Target, a LytTR family DNA-binding domain-containing protein from Senegalimassilia (possibly a single domain of it): MVDPAEVEFVESERRKVRLHSVRGECIETYATLGQMLDMLPECFVHCHKSYLVNMACIVELRPSSVLLRSGREVPVSQRQRTSVRDSFFHYVGLNAR

Starting minibinder: MTREEVEELRRRIENANADELEDLIDRMVRELARGGLSEEDFERLREGARSAASKRLAELAGVEEISPDLADEAVEYIIEKYRQ

Predicted structure:
Amino acid sequence: MVDPAEVEFVESERRKVRLHSVRGECIETYATLGQMLDMLPECFVHCHKSYLVNMACIVELRPSSVLLRSGREVPVSQRQRTSVRDSFFHYVGLNAR
Amino acid sequence: MTREEVEELRRRIENANADELEDLIDRMVRELARGGLSEEDFERLREGARSAASKRLAELAGVEEISPDLADEAVEYIIEKYRQ
């Protein structure tokens, strides 16, 4: 099993998910994003119907995407934009109460 | 706030870790709301908060620098939450 801290984002395609590592490696398995989210650390968030993103790797929040420290860009749906923003700031410890 | 109190708050903000920064921003917002800070002093404190947020975010992401826009958004997120 790949170290979850090395996974930058997860994408789904049909009945599979692909786990993309910081090193550029990609591992496929039969799963849904929901199943993967249950197995992954709390630093992962649903950012798009087809993607989970590792918040520890985010270096920029863009209007329709996030930029990761590797230079990779992952889409964020308009529906989940506020949730991703709130989750990220909660994760980094800058949340409001 | 006295001038001395504003300067102490500025220093605390500039040196804040993540746990402290949110509380200090909350204090900035409360003091502005009750007339204890001028808008000019509030903006100076906001710049300090952005600098502290930038350093913290870069540390967490494991990079030397993060986007200035991300630091600005982090500070605005906290300000909006406490501005009634």

The site on the target comprised a helical face bearing Arg85, Asp86, Phe88, Phe89 and Val92, the Val59–Leu61 strand, loop residue Arg69, and the Gly93–Arg97 tail. The binder met it mainly with helices 3 and 4 and the loop between them, while its helix 2 reached the tail. All structures and effects on binding described here were computed, not measured. Each variant was compared with the parent sequence, the best design up to that point.

Leu70→Trp with Glu73→Ile presumably made the binder inferior to the parent sequence. In helix 4, Leu70 had rested on the target's Val59, Leu61, Phe88 and Phe89, and Glu73 had formed a salt bridge with its Arg85. The variant could not be placed reliably, perhaps owing to crowding or the lost charge.

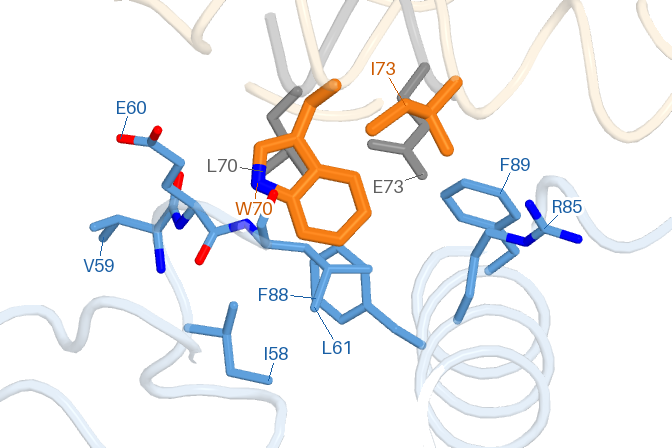
Leu70→Trp and Glu73→Ile near the target's Leu61, Arg85, Phe88 and Phe89, with old side chains gray, new ones orange and target residues blue. Throughout, dashed lines are the polar contacts of just the one model drawn; the text counts only contacts that most of the models share.

The variant carrying Ala61→Val and Tyr77→Lys was predicted to bind more weakly, and its position was uncertain. The backbone of Ala61 had hydrogen-bonded to the target's Arg69, and Tyr77 had lain across its Arg85, Asp86 and Phe89. Lysine plausibly sacrificed aromatic packing and brought a positive charge near that Arg85.

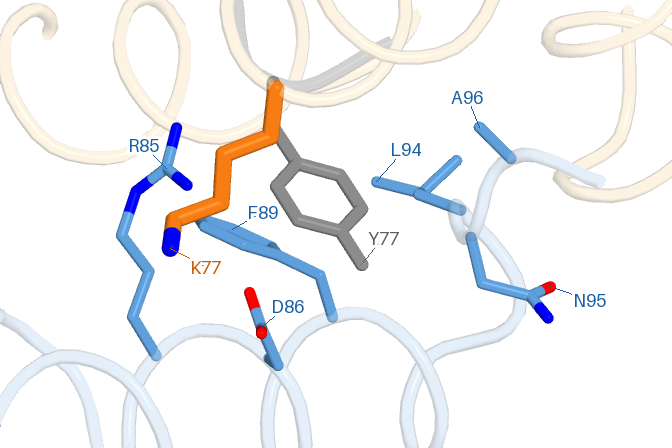
Tyr77→Lys, laid onto the earlier design's pose, near the target's Arg85, Asp86 and Phe89.

With Leu57→Trp and Ser67→Met, the binder underperformed the parent in the prediction. Leu57, in helix 3, had contacted the target's Phe88 and Val92, and loop residue Ser67 its Glu60. No dependable complex emerged, and either larger side chain may have hindered the approach.

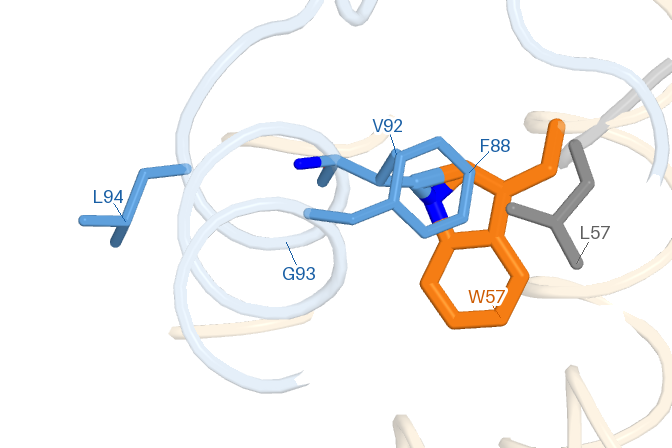
Leu57→Trp beside the target's Phe88 and Val92.

Under Leu70→Phe and Glu76→Tyr, computed affinity moved downward. Phenylalanine kept a hydrophobic group at position 70, while tyrosine removed a helix 4 acid that had grazed the target's Arg85. Without a trustworthy pose, neither substitution could be singled out.

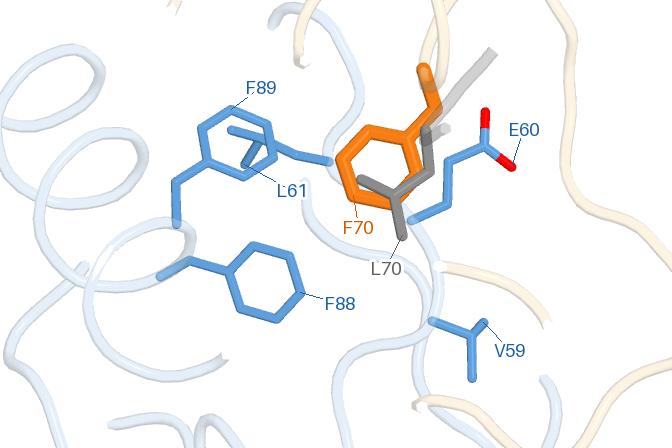
Leu70→Phe with the target's Val59, Leu61, Phe88 and Phe89.

Under Lys81→Arg and Tyr82→Gly, predicted affinity held roughly steady. Both original helix 4 residues had only brushed the target's Ala96. The new arginine skimmed the target's Leu94 and glycine made no lasting contact, suggesting that this end of the helix contributed little.

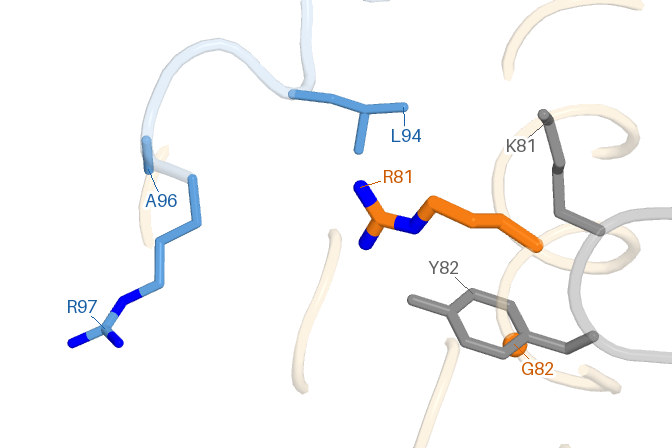
Lys81→Arg and Tyr82→Gly near the target's Leu94, Ala96 and Arg97.

Ala61→Lys with Tyr82→Trp gave a presumably poorer binder, with no well-defined pose. Tyr82 had been peripheral, whereas Ala61 had held its backbone against the target's Arg69. A long cationic side chain may have suited that close approach badly.

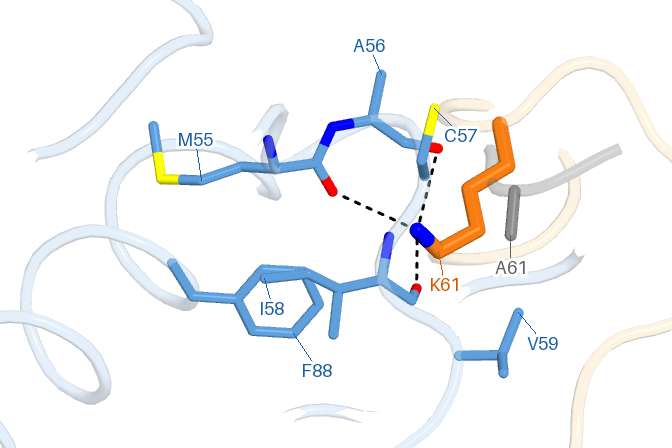
Ala61→Lys near the target's Ala56, Ile58, Val59 and Phe88.

The Ala74→Glu, Tyr82→Ser variant was expected to bind more weakly than the parent and could not be positioned with confidence. Ala74, in helix 4, had sat against the target's Phe89. Since position 82 had tolerated glycine, the likelier cost was a carboxylate pressed onto a nonpolar surface.

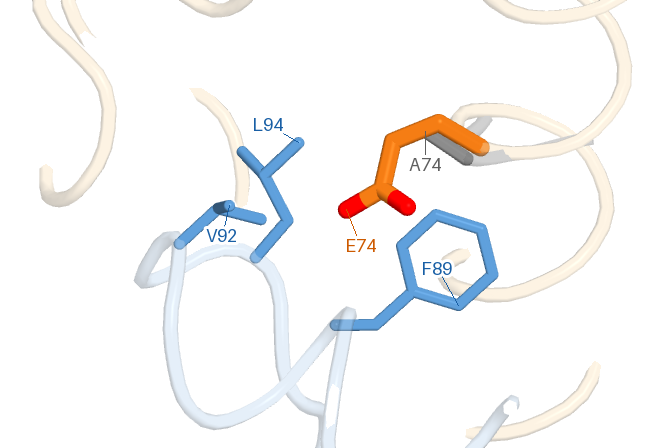
Ala74→Glu, laid onto the earlier design's pose, near the target's Phe89, Val92 and Leu94.

The binder with Glu73→Leu and Tyr77→Val fell short of the parent computationally, leaving its placement unresolved. Both original residues had contacted the target's Arg85 and Phe89. The aliphatic replacements offered neither a salt bridge nor a broad ring, which probably outweighed any hydrophobic benefit.

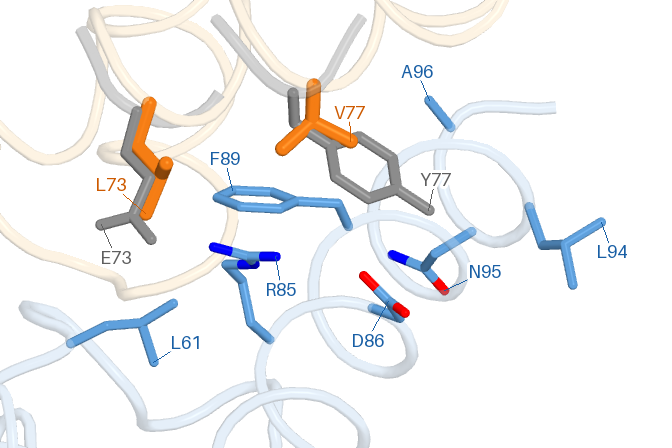
Glu73→Leu and Tyr77→Val near the target's Arg85, Asp86 and Phe89.

Under Leu57→Trp and Ile78→Trp, modelled affinity declined. Leu57 had lain on the target's Phe88 and Val92, and Ile78, in helix 4, on its Leu94. Both variants containing Trp57 lacked a credible pose, hinting at limited room there, although that substitution was never tested alone.

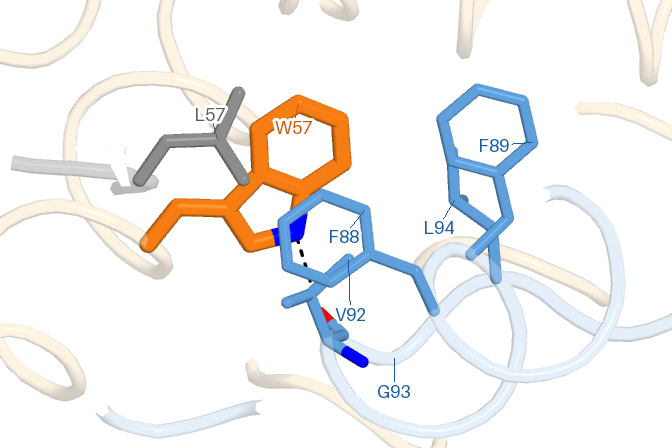
Leu57→Trp with the target's Phe88, Phe89, Val92 and Leu94.

Arg56→Tyr with Ile78→Met raised predicted affinity for the target. Arg56, in helix 3, had made no persistent contact, but tyrosine packed against the target's Val92 and Leu94 and hydrogen-bonded to the Val92 backbone. Met78 kept isoleucine's contact with that Leu94, so the tyrosine seemed the likelier contributor. The binder's Lys81 also gained the target's Asn95, while its Tyr77 left Asp86. Both substitutions entered the parent sequence.

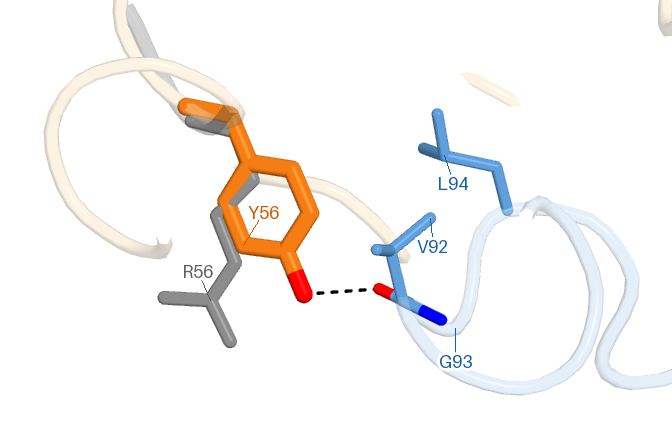
Arg56→Tyr beside the target's Val92, Gly93 and Leu94.

Tyr56→Gln with Glu80→Asp presumably left the binder inferior to the new parent, and no convincing complex was found. Glu80, in helix 4, had by then only grazed the target's Arg85. Glutamine could still donate a hydrogen bond, but may have missed the ring's reach and packing against the target's Val92 and Leu94.

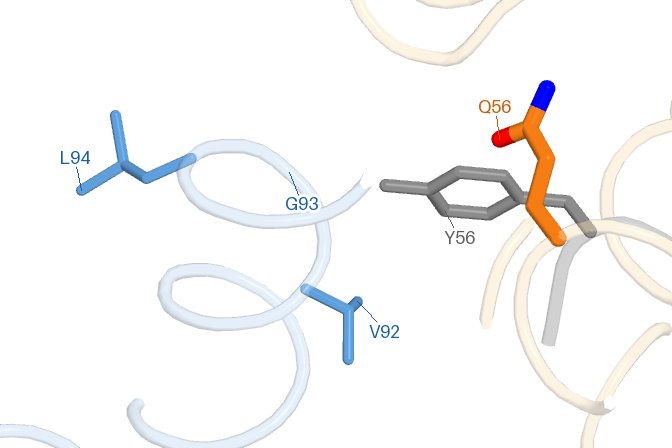
Tyr56→Gln beside the target's Val92, Gly93 and Leu94.

The Leu60→Met, Glu80→Asp variant was predicted to bind about as well as the parent. In helix 3, leucine's packing on the target's Val92 gave way to light methionine contacts with its Ala56 and Val92. Asp80 made no stable contact, while the binder's Tyr77 regained the target's Asp86. This tolerance of Asp80 pointed to Gln56 as the preceding variant's liability.

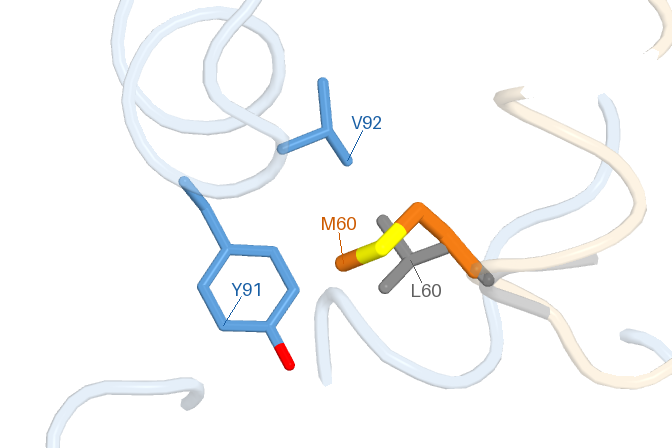
Leu60→Met near the target's Tyr91 and Val92.

The binder with Ala74→Phe and Tyr77→Trp roughly matched the parent in the calculation. Both positions stayed on the target's Phe89. Phe74 added its Val92, and Trp77 exchanged its Arg85 and Asn95 for His90. The binder's Ala18 and Tyr56 reached the target's Ala96, but Tyr56 and Met78 lost its Leu94, and Glu22 lost a hydrogen bond to its Asn95. Gains and losses apparently cancelled, and the parent was retained.

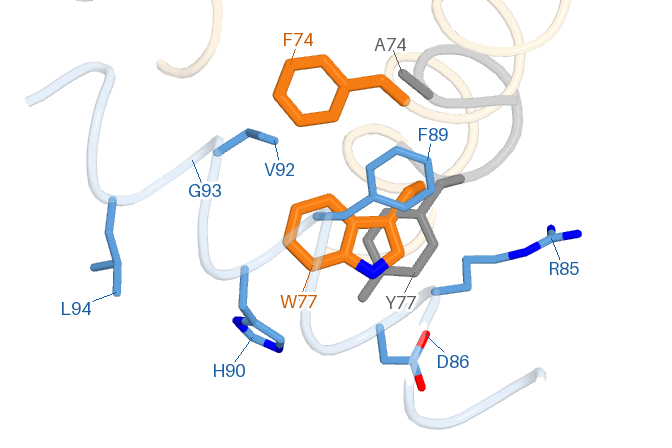
Ala74→Phe and Tyr77→Trp near the target's Arg85, Phe89, His90 and Val92.

Under Ile13→Leu and Leu70→Phe, computed affinity moved sharply upward, and both were kept. Position 13, in helix 1, had no steady target contact before or after. Phe70 lay on the target's Glu60, Leu61, Phe88 and Phe89, giving up Val59, and plausibly fitted the aromatic pair better than leucine had.

Nearby, the binder's Ser67 traded packing for a hydrogen bond to the target's Glu60, and the backbone of its Leu60 bonded to the target's Arg69. Its Ala61 replaced Val63 against the target's Val59, while its Leu57 left Val92. The earlier decline with Phe70 may therefore have reflected the accompanying Tyr76 or the different parent.

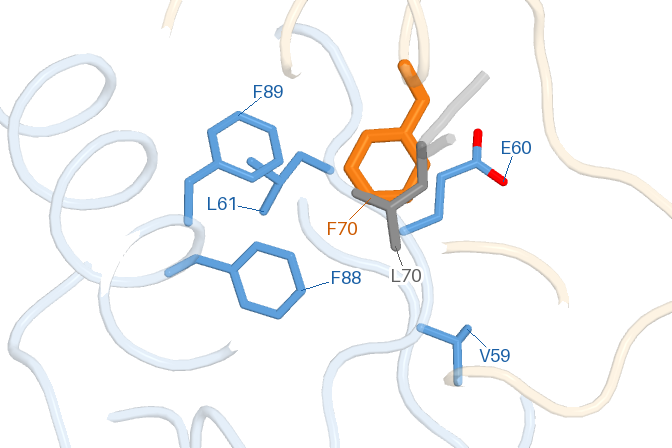
Leu70→Phe with the target's Glu60, Leu61, Phe88 and Phe89.

Under Thr2→Ser and Glu22→Met, predicted affinity went up, and the pair was carried forward. Neither residue at position 2 engaged the target. Glu22, in helix 2, had bonded to the target's Asn95 backbone and paired with its Arg97, whereas methionine packed on its Leu94 and Asn95. Nonpolar packing may have been worth more than solvent-accessible polar bonds, even though the binder's Lys81 slipped off the target's Ala96.

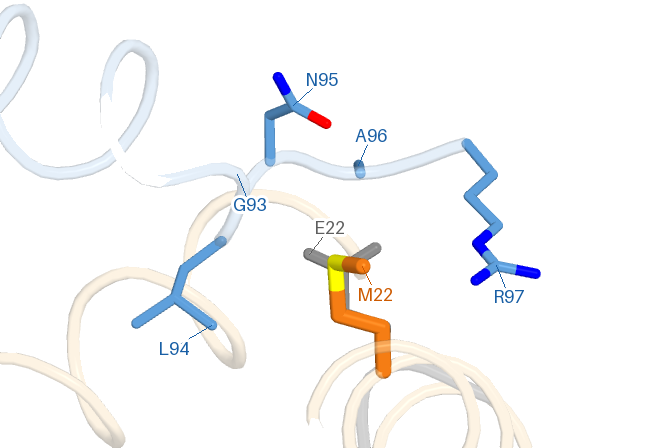
Glu22→Met beside the target's Leu94, Asn95 and Arg97.

Tyr56→Trp with Val63→Leu presumably made the binder worse than the parent. Tryptophan covered the target's Val92 and Leu94 but lost tyrosine's hydrogen bond to the Val92 backbone, suggesting that the hydroxyl mattered. In the loop, Leu63 lost valine's faint contact with the target's Val59. The binder's Ser67 bond to the target's Glu60 and its Glu73 packing on Phe89 also disappeared, so the cost may have been shared.

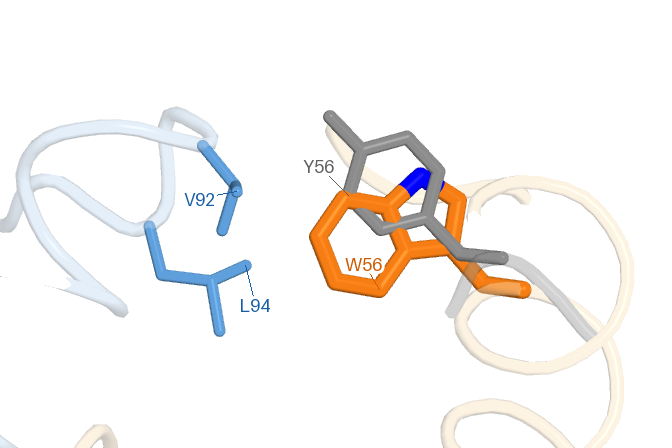
Tyr56→Trp beside the target's Val92 and Leu94.

The Leu60→Arg, Tyr82→Ala variant was predicted to bind more tightly and became the parent. Arg60 preserved leucine's packing on the target's Val92 and the main-chain bond to its Arg69, and added a hydrogen bond to its Ile58 backbone. That bond may have outweighed the nearby positive charge of Arg69. Tyr82 had packed on the target's Ala96 and bonded to its Arg97 backbone, whereas alanine only skimmed Ala96.

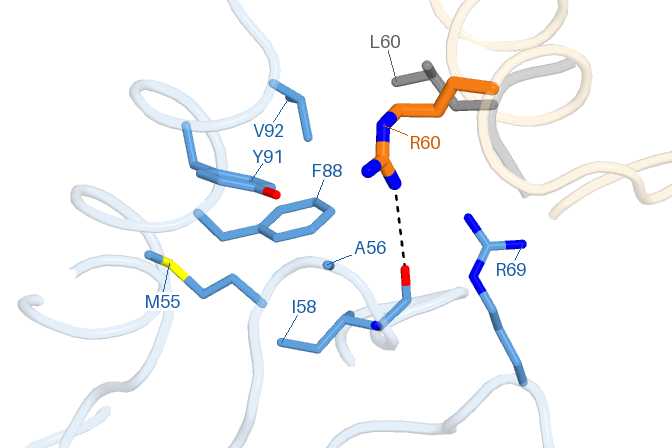
Leu60→Arg near the target's Ile58, Arg69 and Val92.

This was the best design overall, with a confidently modelled interface and far better predicted binding than the start: MSREEVEELRRRLENANADELMDLIDRMVRELARGGLSEEDFERLREGARSAASKYLAERAGVEEISPDFADEAVEYMIEKARQ

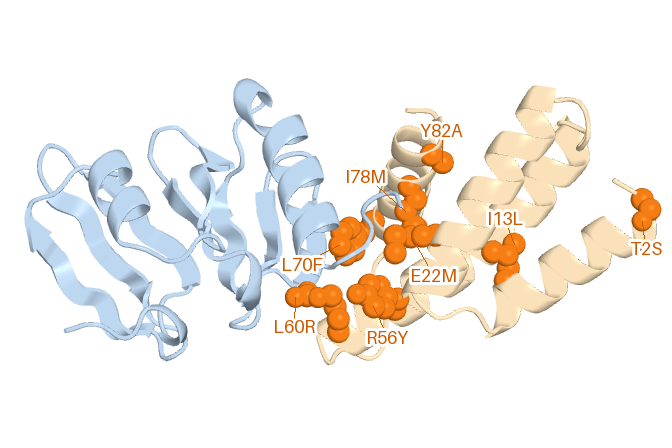
The final complex, with the target pale blue, the binder pale orange and side chains that differ from the start as orange spheres.

The predictions favored a hydrophobic core on the target's Leu61, Phe88, Phe89, Val92 and Leu94, supplied by the binder's Phe70, Ala74, Tyr77, Met22 and Met78. They also favored side chains that combined packing with a hydrogen bond to the target's backbone, as Tyr56 did at Val92 and Arg60 at Ile58. Small residues at binder positions 61 and 67 accompanied bonds to the target's Arg69 and Glu60. At the rim, acids suited the target's arginines: in the final model, Glu73 paired with Arg81, Glu80 with Arg85, and Asp19 and Asp23 with Arg97.

The predictions disfavored variants with tryptophan at binder position 57, glutamine or tryptophan at 56, larger residues at 61, a charge at 74, no acid at 73, or no ring at 77. Because substitutions always came in pairs, these preferences remained inferences about each position.